# Editing a nanobody against a thioredoxin family protein

The target, a thioredoxin family protein from Actinomycetota: MGRFGATQAPRVVLYKAEGCHLCGRAKAQLAELRDELGFELVEIAIDSDPELESRYRELIPVVEIDGERVCTYYVQPEPFRRKLAAAQAAAETTGL

The starting nanobody, numbered sequentially along its chain: QVQLQESGGGLVQAGGSLRLSCAASGSISSINVRTWYRQAPGKQREWVATMASNGKPIYASSVEGRFTLSRDNAKNTVYLQMNSLKPEDTAVYYCNLVSRGLSYWGQGTQVTVSS

Here is the predicted structure of the unmutated complex.
């Protein structure tokens, strides 16, 4: 474990679907925020997963940081930055 | 390999000022994020301020207006100017650097604010 040299930055997940116009915009915003803030961005399409469809279809795009939902429909950069910073602080505490 | 060195901590009376430095060395991407956190005894580590890679500073509400980030790219150093210090600011201050998906921490510098 790289606890004293390096650890993993927080992981951000974008749940999306094909044909979702707002999802494309959210992805572009998250890519810019990733370049500013250094998190891992993972995209998950819900289209072929009935459980994800049931959970997220009416909410997409959905953004989670380390499993916690932080945005639906629209990414708001300032609240996102604050929540990312909090996740980074918490991850280091837990990893001890 | 990235190494971070914090400095500038110390003992100061309430209302006083300190300037913390976070010097980074090693193989660092030009796209990197420098963040200050602090941890008081018995408390969780708390976010203080972030210097985004584009040079935009972002502050926690508890320090906004009192603390100021700045950056010297030639020295690969981020500074935290702390003014109007309060006893509640007493903590070990840690510098964090995120680059290419990896997070690096310094050893911390103690700040003690007496009343």
């Amino acid at each position: 474990m790289g606890r004293f040299g390096a650890t993993q930055a927080p992981r951000v997940v974008l749940y999306k679907a094909e044909g979702c116009h707002l999802c494309g915009r959210a992805k572009a915003q998250l890519a810019e925020l990733r370049d500013e803030l250094g998190f891992e961005l993972v995209e998950i399409a819900i289209d072929s997963d009935p459980e994800l469809e049931s959970r997220y279809r009416e909410l997409i795009p959905v953004v989670e940081i380390d499993g916690e939902r932080v945005c639906t429909y629209y990414v708001q950069p300032e609240p996102f930055r604050r929540k990312l910073a909090a996740a980074q602080a918490a991850a280091e505490t837990t990893g001890l | 390999q990235v190494q971070l060195q914090e400095s500038g901590g110390g003992l100061v009376q309430a209302g006083g000022s300190l300037r913390l430095s976070c010097a980074a060395s090693g193989s660092i991407s030009s796209i990197n994020v420098r963040t200050w956190y602090r941890q008081a005894p018995g408390k969780q580590r708390e976010w203080v301020a972030t210097m985004a890679s584009n040079g935009k500073p972002i502050y926690a509400s508890s320090v906004e207006g009192r603390f100021t980030l700045s950056r010297d790219n030639a020295k690969n150093t981020v500074y935290l100017q702390m003014n109007s210090l309060k006893p509640e600011d007493t903590a070990v201050y840690y510098c964090n650097l995120v680059s290419r998906g990896l997070s690096y921490w310094g050893q911390g510098t103690q700040v003690t604010v007496s009343s």

Every structure here was computed, and every change in binding was predicted rather than measured.

## V to Y at position 33, S to H at 53, S to I at 103

Our first variant ranked far lower than the starting design, which served as the template, the best design so far. Look at what these residues had been doing. In CDR1, V33 rested on target L37. In CDR2, S53 hydrogen-bonded to target D35 and E36, and in CDR3, S103 bonded to target T7 and Q88. No reliable pose emerged, perhaps because all three side chains had grown.

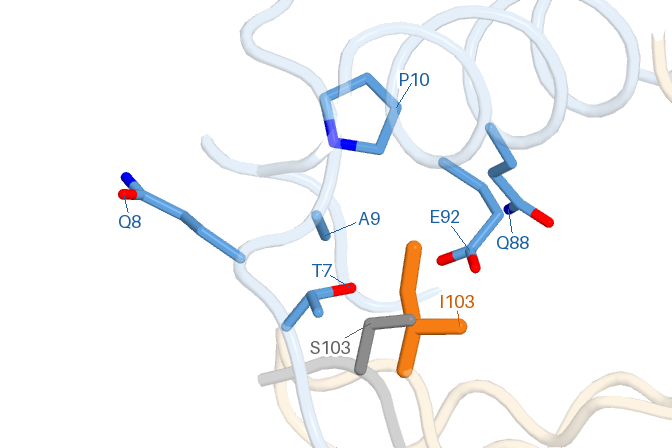
S to I at position 103 near target T7, Q8 and Q88, with old side chains gray, new ones orange and target residues blue. Only one of the repeated predictions is pictured each time, with dashes for its possible hydrogen bonds; the discussion ignores those that don't recur across predictions.

## S to Y at position 53, S to A at 103

Predicted affinity decreased sharply, and again the complex could not be placed with confidence. Both serines had hydrogen-bonded to the target. Alanine could in principle have kept the backbone bond to target T7, so I suspected the bulky ring beside target D35 and E36.

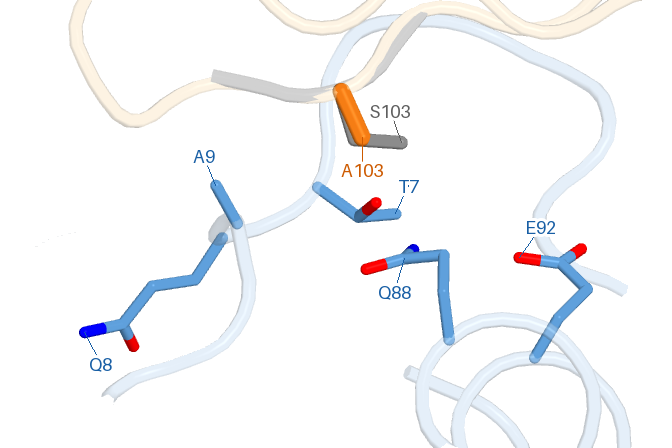
S to A at position 103, near target T7, Q8 and Q88.

## K to R at position 56, G to L at 101, L to Y at 102

This variant ranked higher and became the template. In CDR2, K56 had sat near the like charge of target R81. Arginine did too, but also formed a salt bridge with target E78. In CDR3, L101 kept glycine's backbone bond to target A9 and added packing against target E40, while Y102, like the leucine, lay on target A6. Either new contact might have helped.

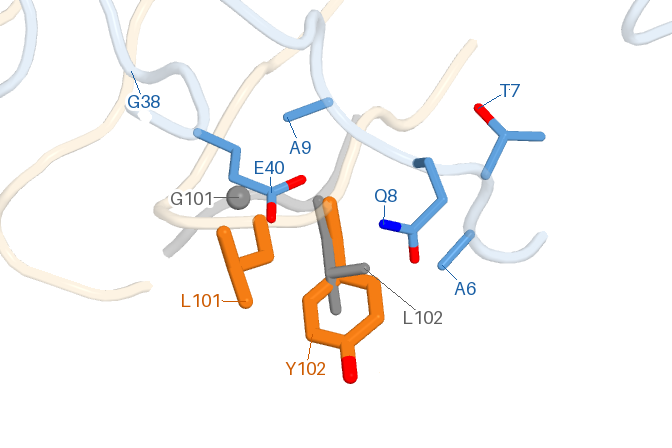
G to L at position 101 and L to Y at 102, near target A6, A9 and E40.

## V to A at position 33, V to I at 98

Predicted affinity increased, and both edits were carried forward. A33 still touched target L37, and I98 in CDR3 kept valine's contact with target G38 but lost the one with P10. The gain appeared next door: binder N32 now bonded to the backbone of target D35 and lay against L37 and G38. Possibly the smaller alanine let CDR1 settle closer.

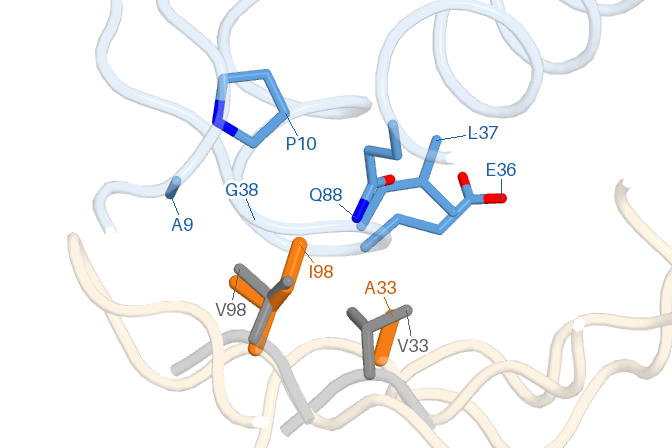
V to I at position 98 and V to A at 33, near target P10, L37 and G38.

## S to Y at position 53, R to M at 100, S to F at 103

The variant fell far below the template in rank, with no trustworthy pose. R100 in CDR3 had only grazed the target, but the serines held onto the backbone of target D35, E36 and T7. Aromatic rings may not have fitted where the chains came so close.

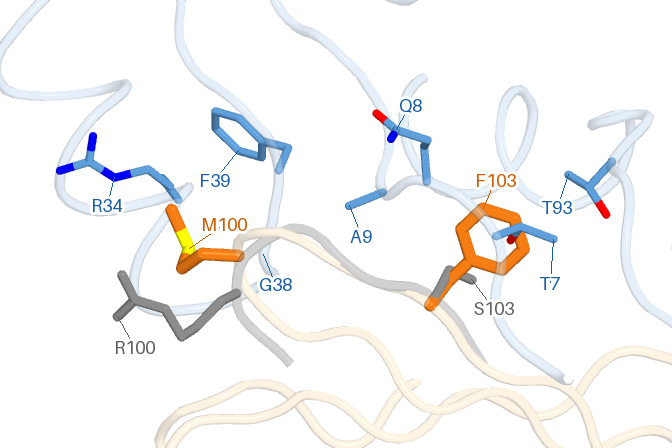
S to F at position 103 and R to M at 100, laid onto the earlier pose near target T7, Q8 and G38.

## N to R at position 32, S to H at 53, R to T at 100

Here we saw a large decrease in predicted affinity and no dependable pose. Binder N32 and S53 had both hydrogen-bonded to the backbone of target D35, so replacing them together plausibly loosened the grip on that helix. R100 had little contact to lose.

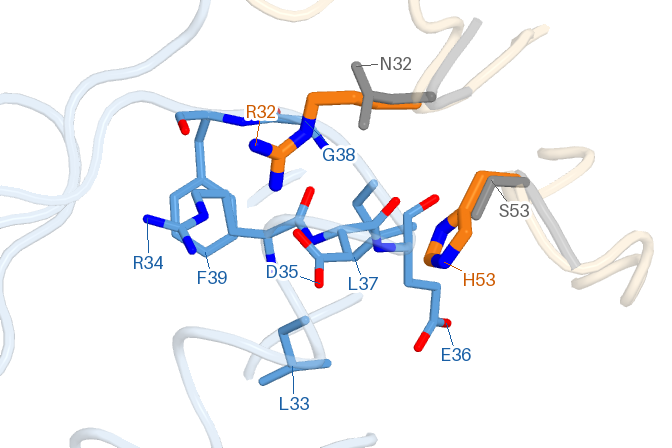
N to R at position 32 and S to H at 53, laid onto the earlier pose near target D35, E36 and L37.

## Y to N at position 59, N to Y at 96, I to F at 98

This combination ranked much lower, and its pose was uncertain. Y59 in CDR2 had just brushed target R82, and N96 in CDR3 target Q88, while I98 sat against target G38. Two new rings at the base of CDR3 might have crowded the interface.

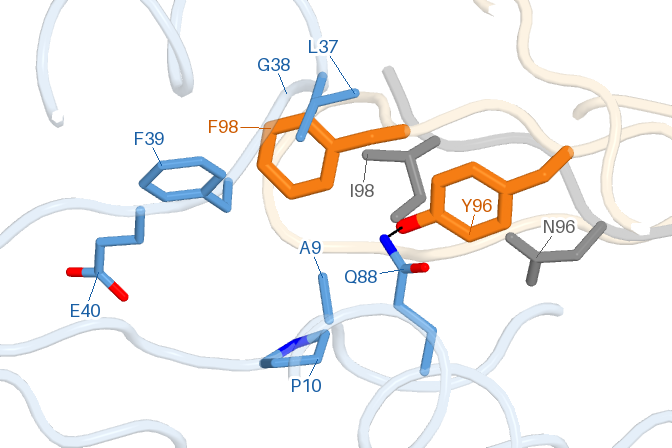
I to F at position 98 and N to Y at 96, near target P10, G38 and Q88.

## Y to L at position 59, L to W at 101, Y to W at 102

Predicted affinity decreased. L59 lost tyrosine's faint touch on target R82, and W101 kept the backbone bond to target A9 but gave up packing on E40. Yet W102 spread over target A6, T7 and Q8, where tyrosine had by then made only light contact, and binder Q107 reached target F4. Notice that added contact did not guarantee a higher rank.

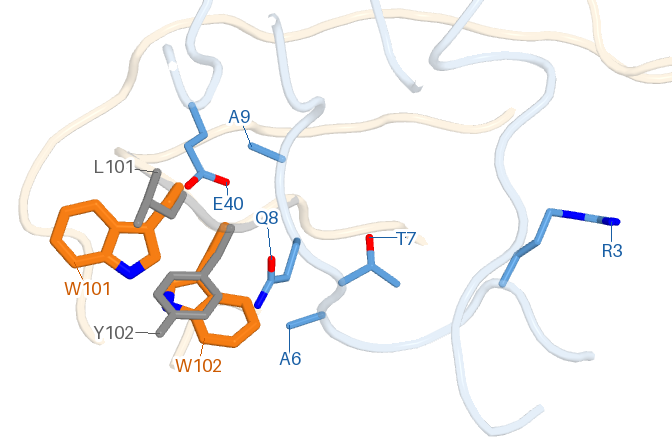
L to W at position 101 and Y to W at 102, near target A6, T7, Q8 and E40.

## A to M at position 33, A to V at 52, I to T at 58

The result ranked far lower, without a credible pose. A33 and, in CDR2, A52 had fitted against target L37 and E36, where extra bulk may have pushed the helix away. Threonine also offered less nonpolar surface than I58 had laid against target R81.

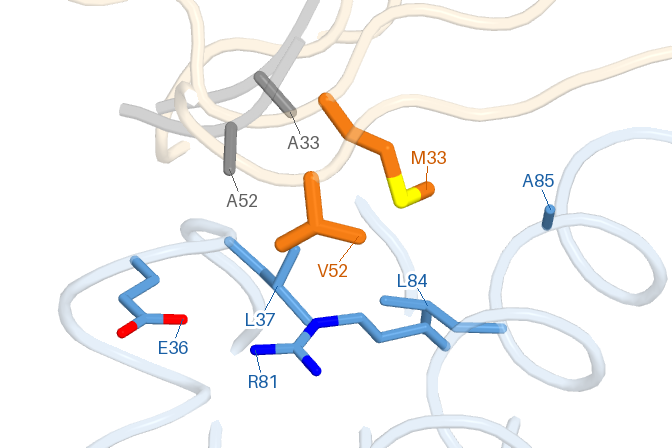
A to M at position 33 and A to V at 52, near target E36 and L37.

## A to R at position 33, Y to K at 102, Y to R at 104

Predicted affinity dropped steeply, and no pose could be trusted. A33 had packed against target L37 and Y104, in CDR3, against target A6, with Y102 lightly touching nearby. Long, charged side chains were probably poor partners for those nonpolar residues.

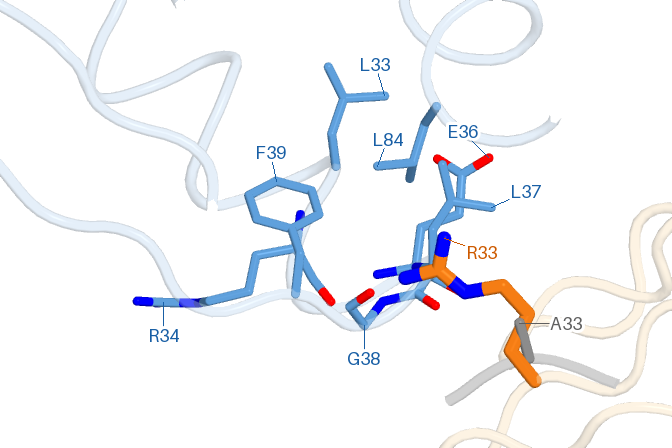
A to R at position 33, laid onto the earlier pose near target E36, L37 and G38.

## T to I at position 50, Y to I at 59, S to A at 103

With these edits predicted affinity increased, giving us a new template. In CDR2, threonine had scarcely reached target L37, whereas I50 packed against target A85, a natural nonpolar pairing. I59 made no lasting contact. A103 kept the backbone bonds to target T7, so the serine hydroxyl was evidently dispensable, which strengthened my earlier suspicion of tyrosine at 53. Binder Y37, W47 and I98 also gained contacts with target A85, A86 and P10, respectively.

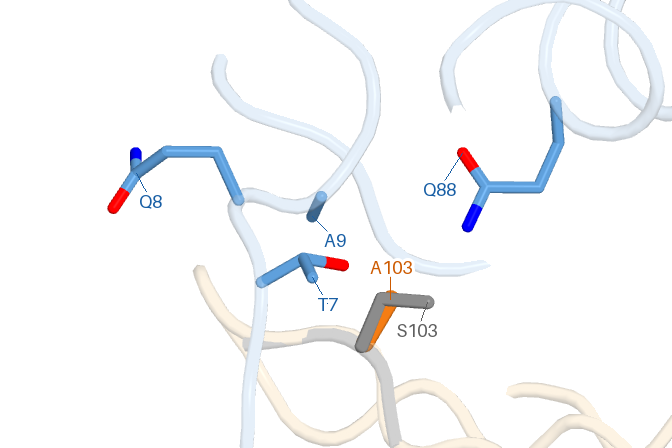
S to A at position 103, near target T7, Q8 and Q88.

## S to N at position 99

This single CDR3 edit ranked lower. Serine had made no consistent contact, and asparagine only skimmed target A9, G38 and F39. The cost seemed indirect. Despite new contacts for binder N32 and I98, L101 lost target E40, framework W105 lost target E92, and R100 approached the like charge of target R34.

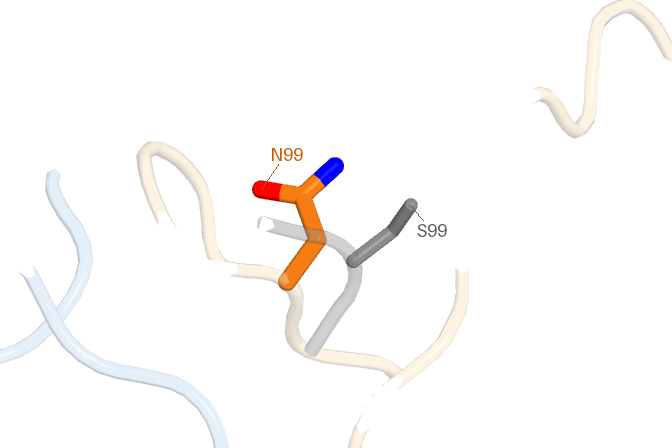
S to N at position 99, with no target residue close enough to be drawn.

## R to V at position 100

Predicted affinity decreased. Valine gained a backbone bond to target G38, which arginine had only grazed, but binder N32 lost its hold on target D35, L37 and G38. That looked like a poor trade, with a CDR3 edit disturbing CDR1.

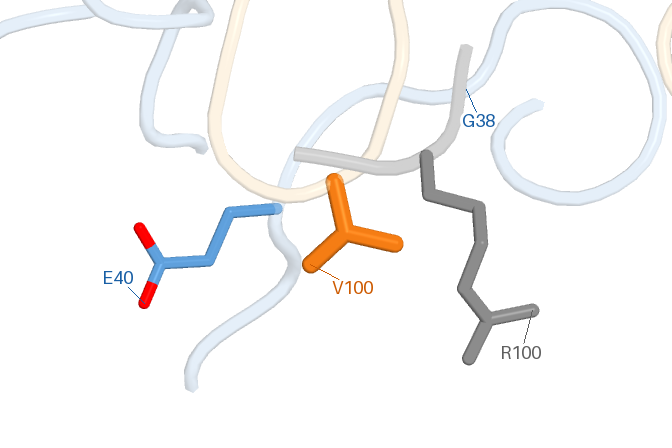
R to V at position 100, near target G38 and E40.

## N to R at position 32, R to W at 100, Y to E at 104

The variant ranked far lower, and it adopted a different pose. R32 left the helix around target D35 for target R57, E58 and I60. W100 lay against target A17, G19 and C20, among others, and E104 had no stable partner. These contacts apparently could not replace the original site.

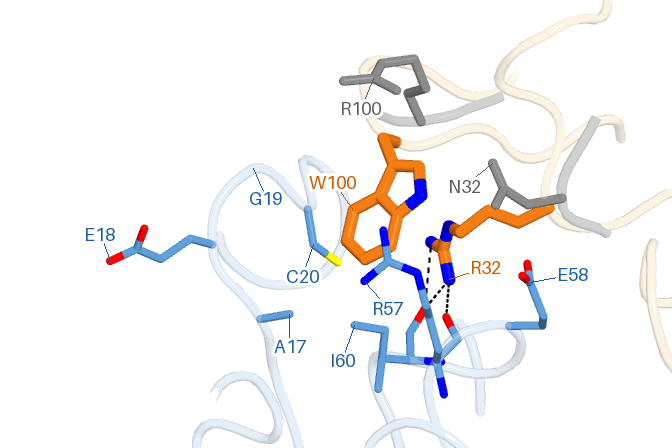
N to R at position 32 and R to W at 100, with the old binder laid onto the new pose near target C20, R57 and I60.

## N to Q at position 32, S to G at 53, A to V at 103

Modest as these edits looked, predicted affinity decreased greatly and no convincing pose remained. All three sites had bonded to target backbone, N32 and S53 at D35 and A103 at T7. Such bonds need precise geometry, which a longer amide, a missing hydroxyl or a branched side chain could each have upset.

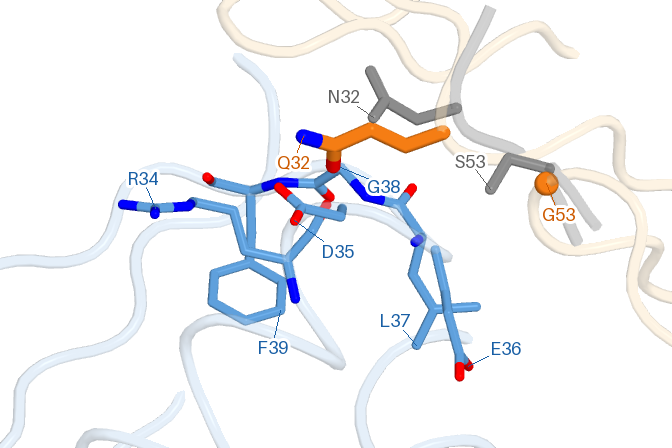
N to Q at position 32 and S to G at 53, laid onto the earlier pose near target D35, E36 and L37.

## Y to E at position 104

On its own, this edit ranked far lower. Tyrosine had packed against target A6, whereas glutamate hardly touched A6 or R3. The pose shifted, and binder N32 lost its contacts around target D35. I inferred that the ring helped seat the whole nanobody.

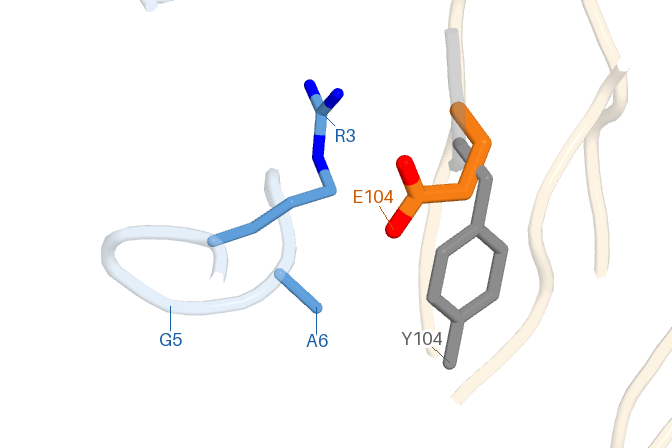
Y to E at position 104, near target R3, G5 and A6.

## N to R at position 32, N to Q at 96, R to Y at 100

A large fall in predicted affinity followed, with no reliable pose. Binder N96 and R100 had been marginal contacts, so losing the fit of N32 against target D35, L37 and G38 was one likely cause. Remember, though, that editing position 100 alone had also lowered the rank.

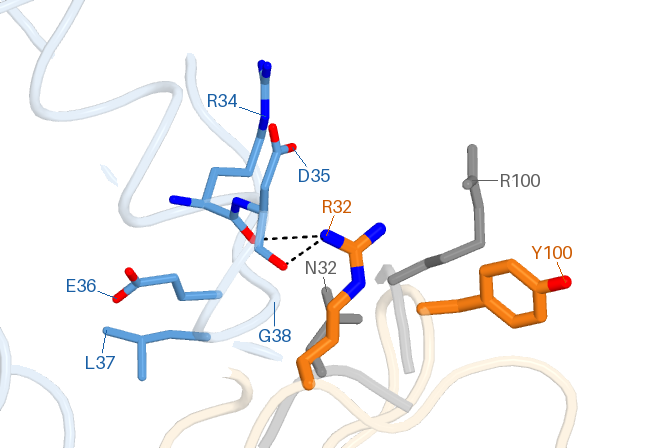
N to R at position 32 and R to Y at 100, near target D35, L37 and G38.

## A to G at position 52

Predicted affinity increased, and the edit was kept. Alanine had pressed against target E36, while glycine only brushed E36 and L37. Binder S53 lost its bond to target D35, but A33 gained a backbone bond to target L37, and I58 gained packing on target R82. Removing a methyl group may have let the loops sit more snugly.

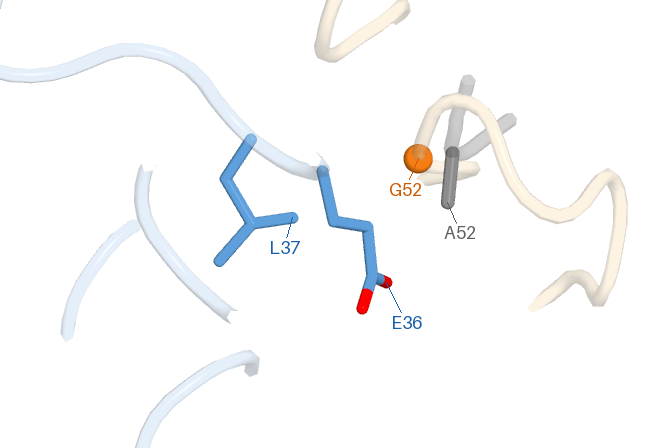
A to G at position 52, near target E36 and L37.

## What this target wanted

That variant was the best overall, ranking far higher than the start, with a confidently predicted interface. It carried the new residues A33, I50, G52, R56, I59, I98, L101, Y102 and A103.

Its sequence: QVQLQESGGGLVQAGGSLRLSCAASGSISSINARTWYRQAPGKQREWVAIMGSNGRPIIASSVEGRFTLSRDNAKNTVYLQMNSLKPEDTAVYYCNLISRLYAYWGQGTQVTVSS

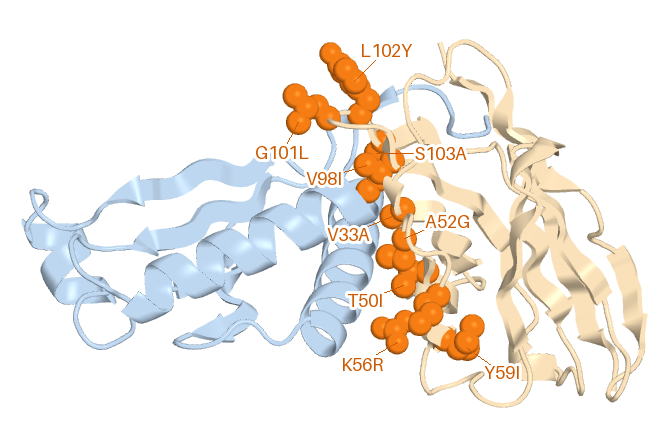
The final complex, with the target pale blue, the binder pale orange and side chains that differ from the start as orange spheres.

So what did the predictions favor? Against target D35 to G38, they favored small residues that allowed backbone hydrogen bonds: binder N32, A33, G52 and S53. Every variant that replaced N32 or S53 ranked far lower, though always with other edits present.

Along target G5 to A9, they favored backbone pairing through binder L101, A103 and W105, with the ring of Y104 on target A6 and I98 against target P10 and G38. On the helix from target E78 to A89, they favored nonpolar and aromatic packing from binder Y37, W47, I50 and I58. The salt bridge from binder R56 was absent from the final model, so I would not rely on it.

The predictions argued against bulk at binder positions 33, 52, 53 and 103, and against charge at 104. They also favored keeping S99 and R100, where single edits cost contacts elsewhere although neither residue had gripped the target itself.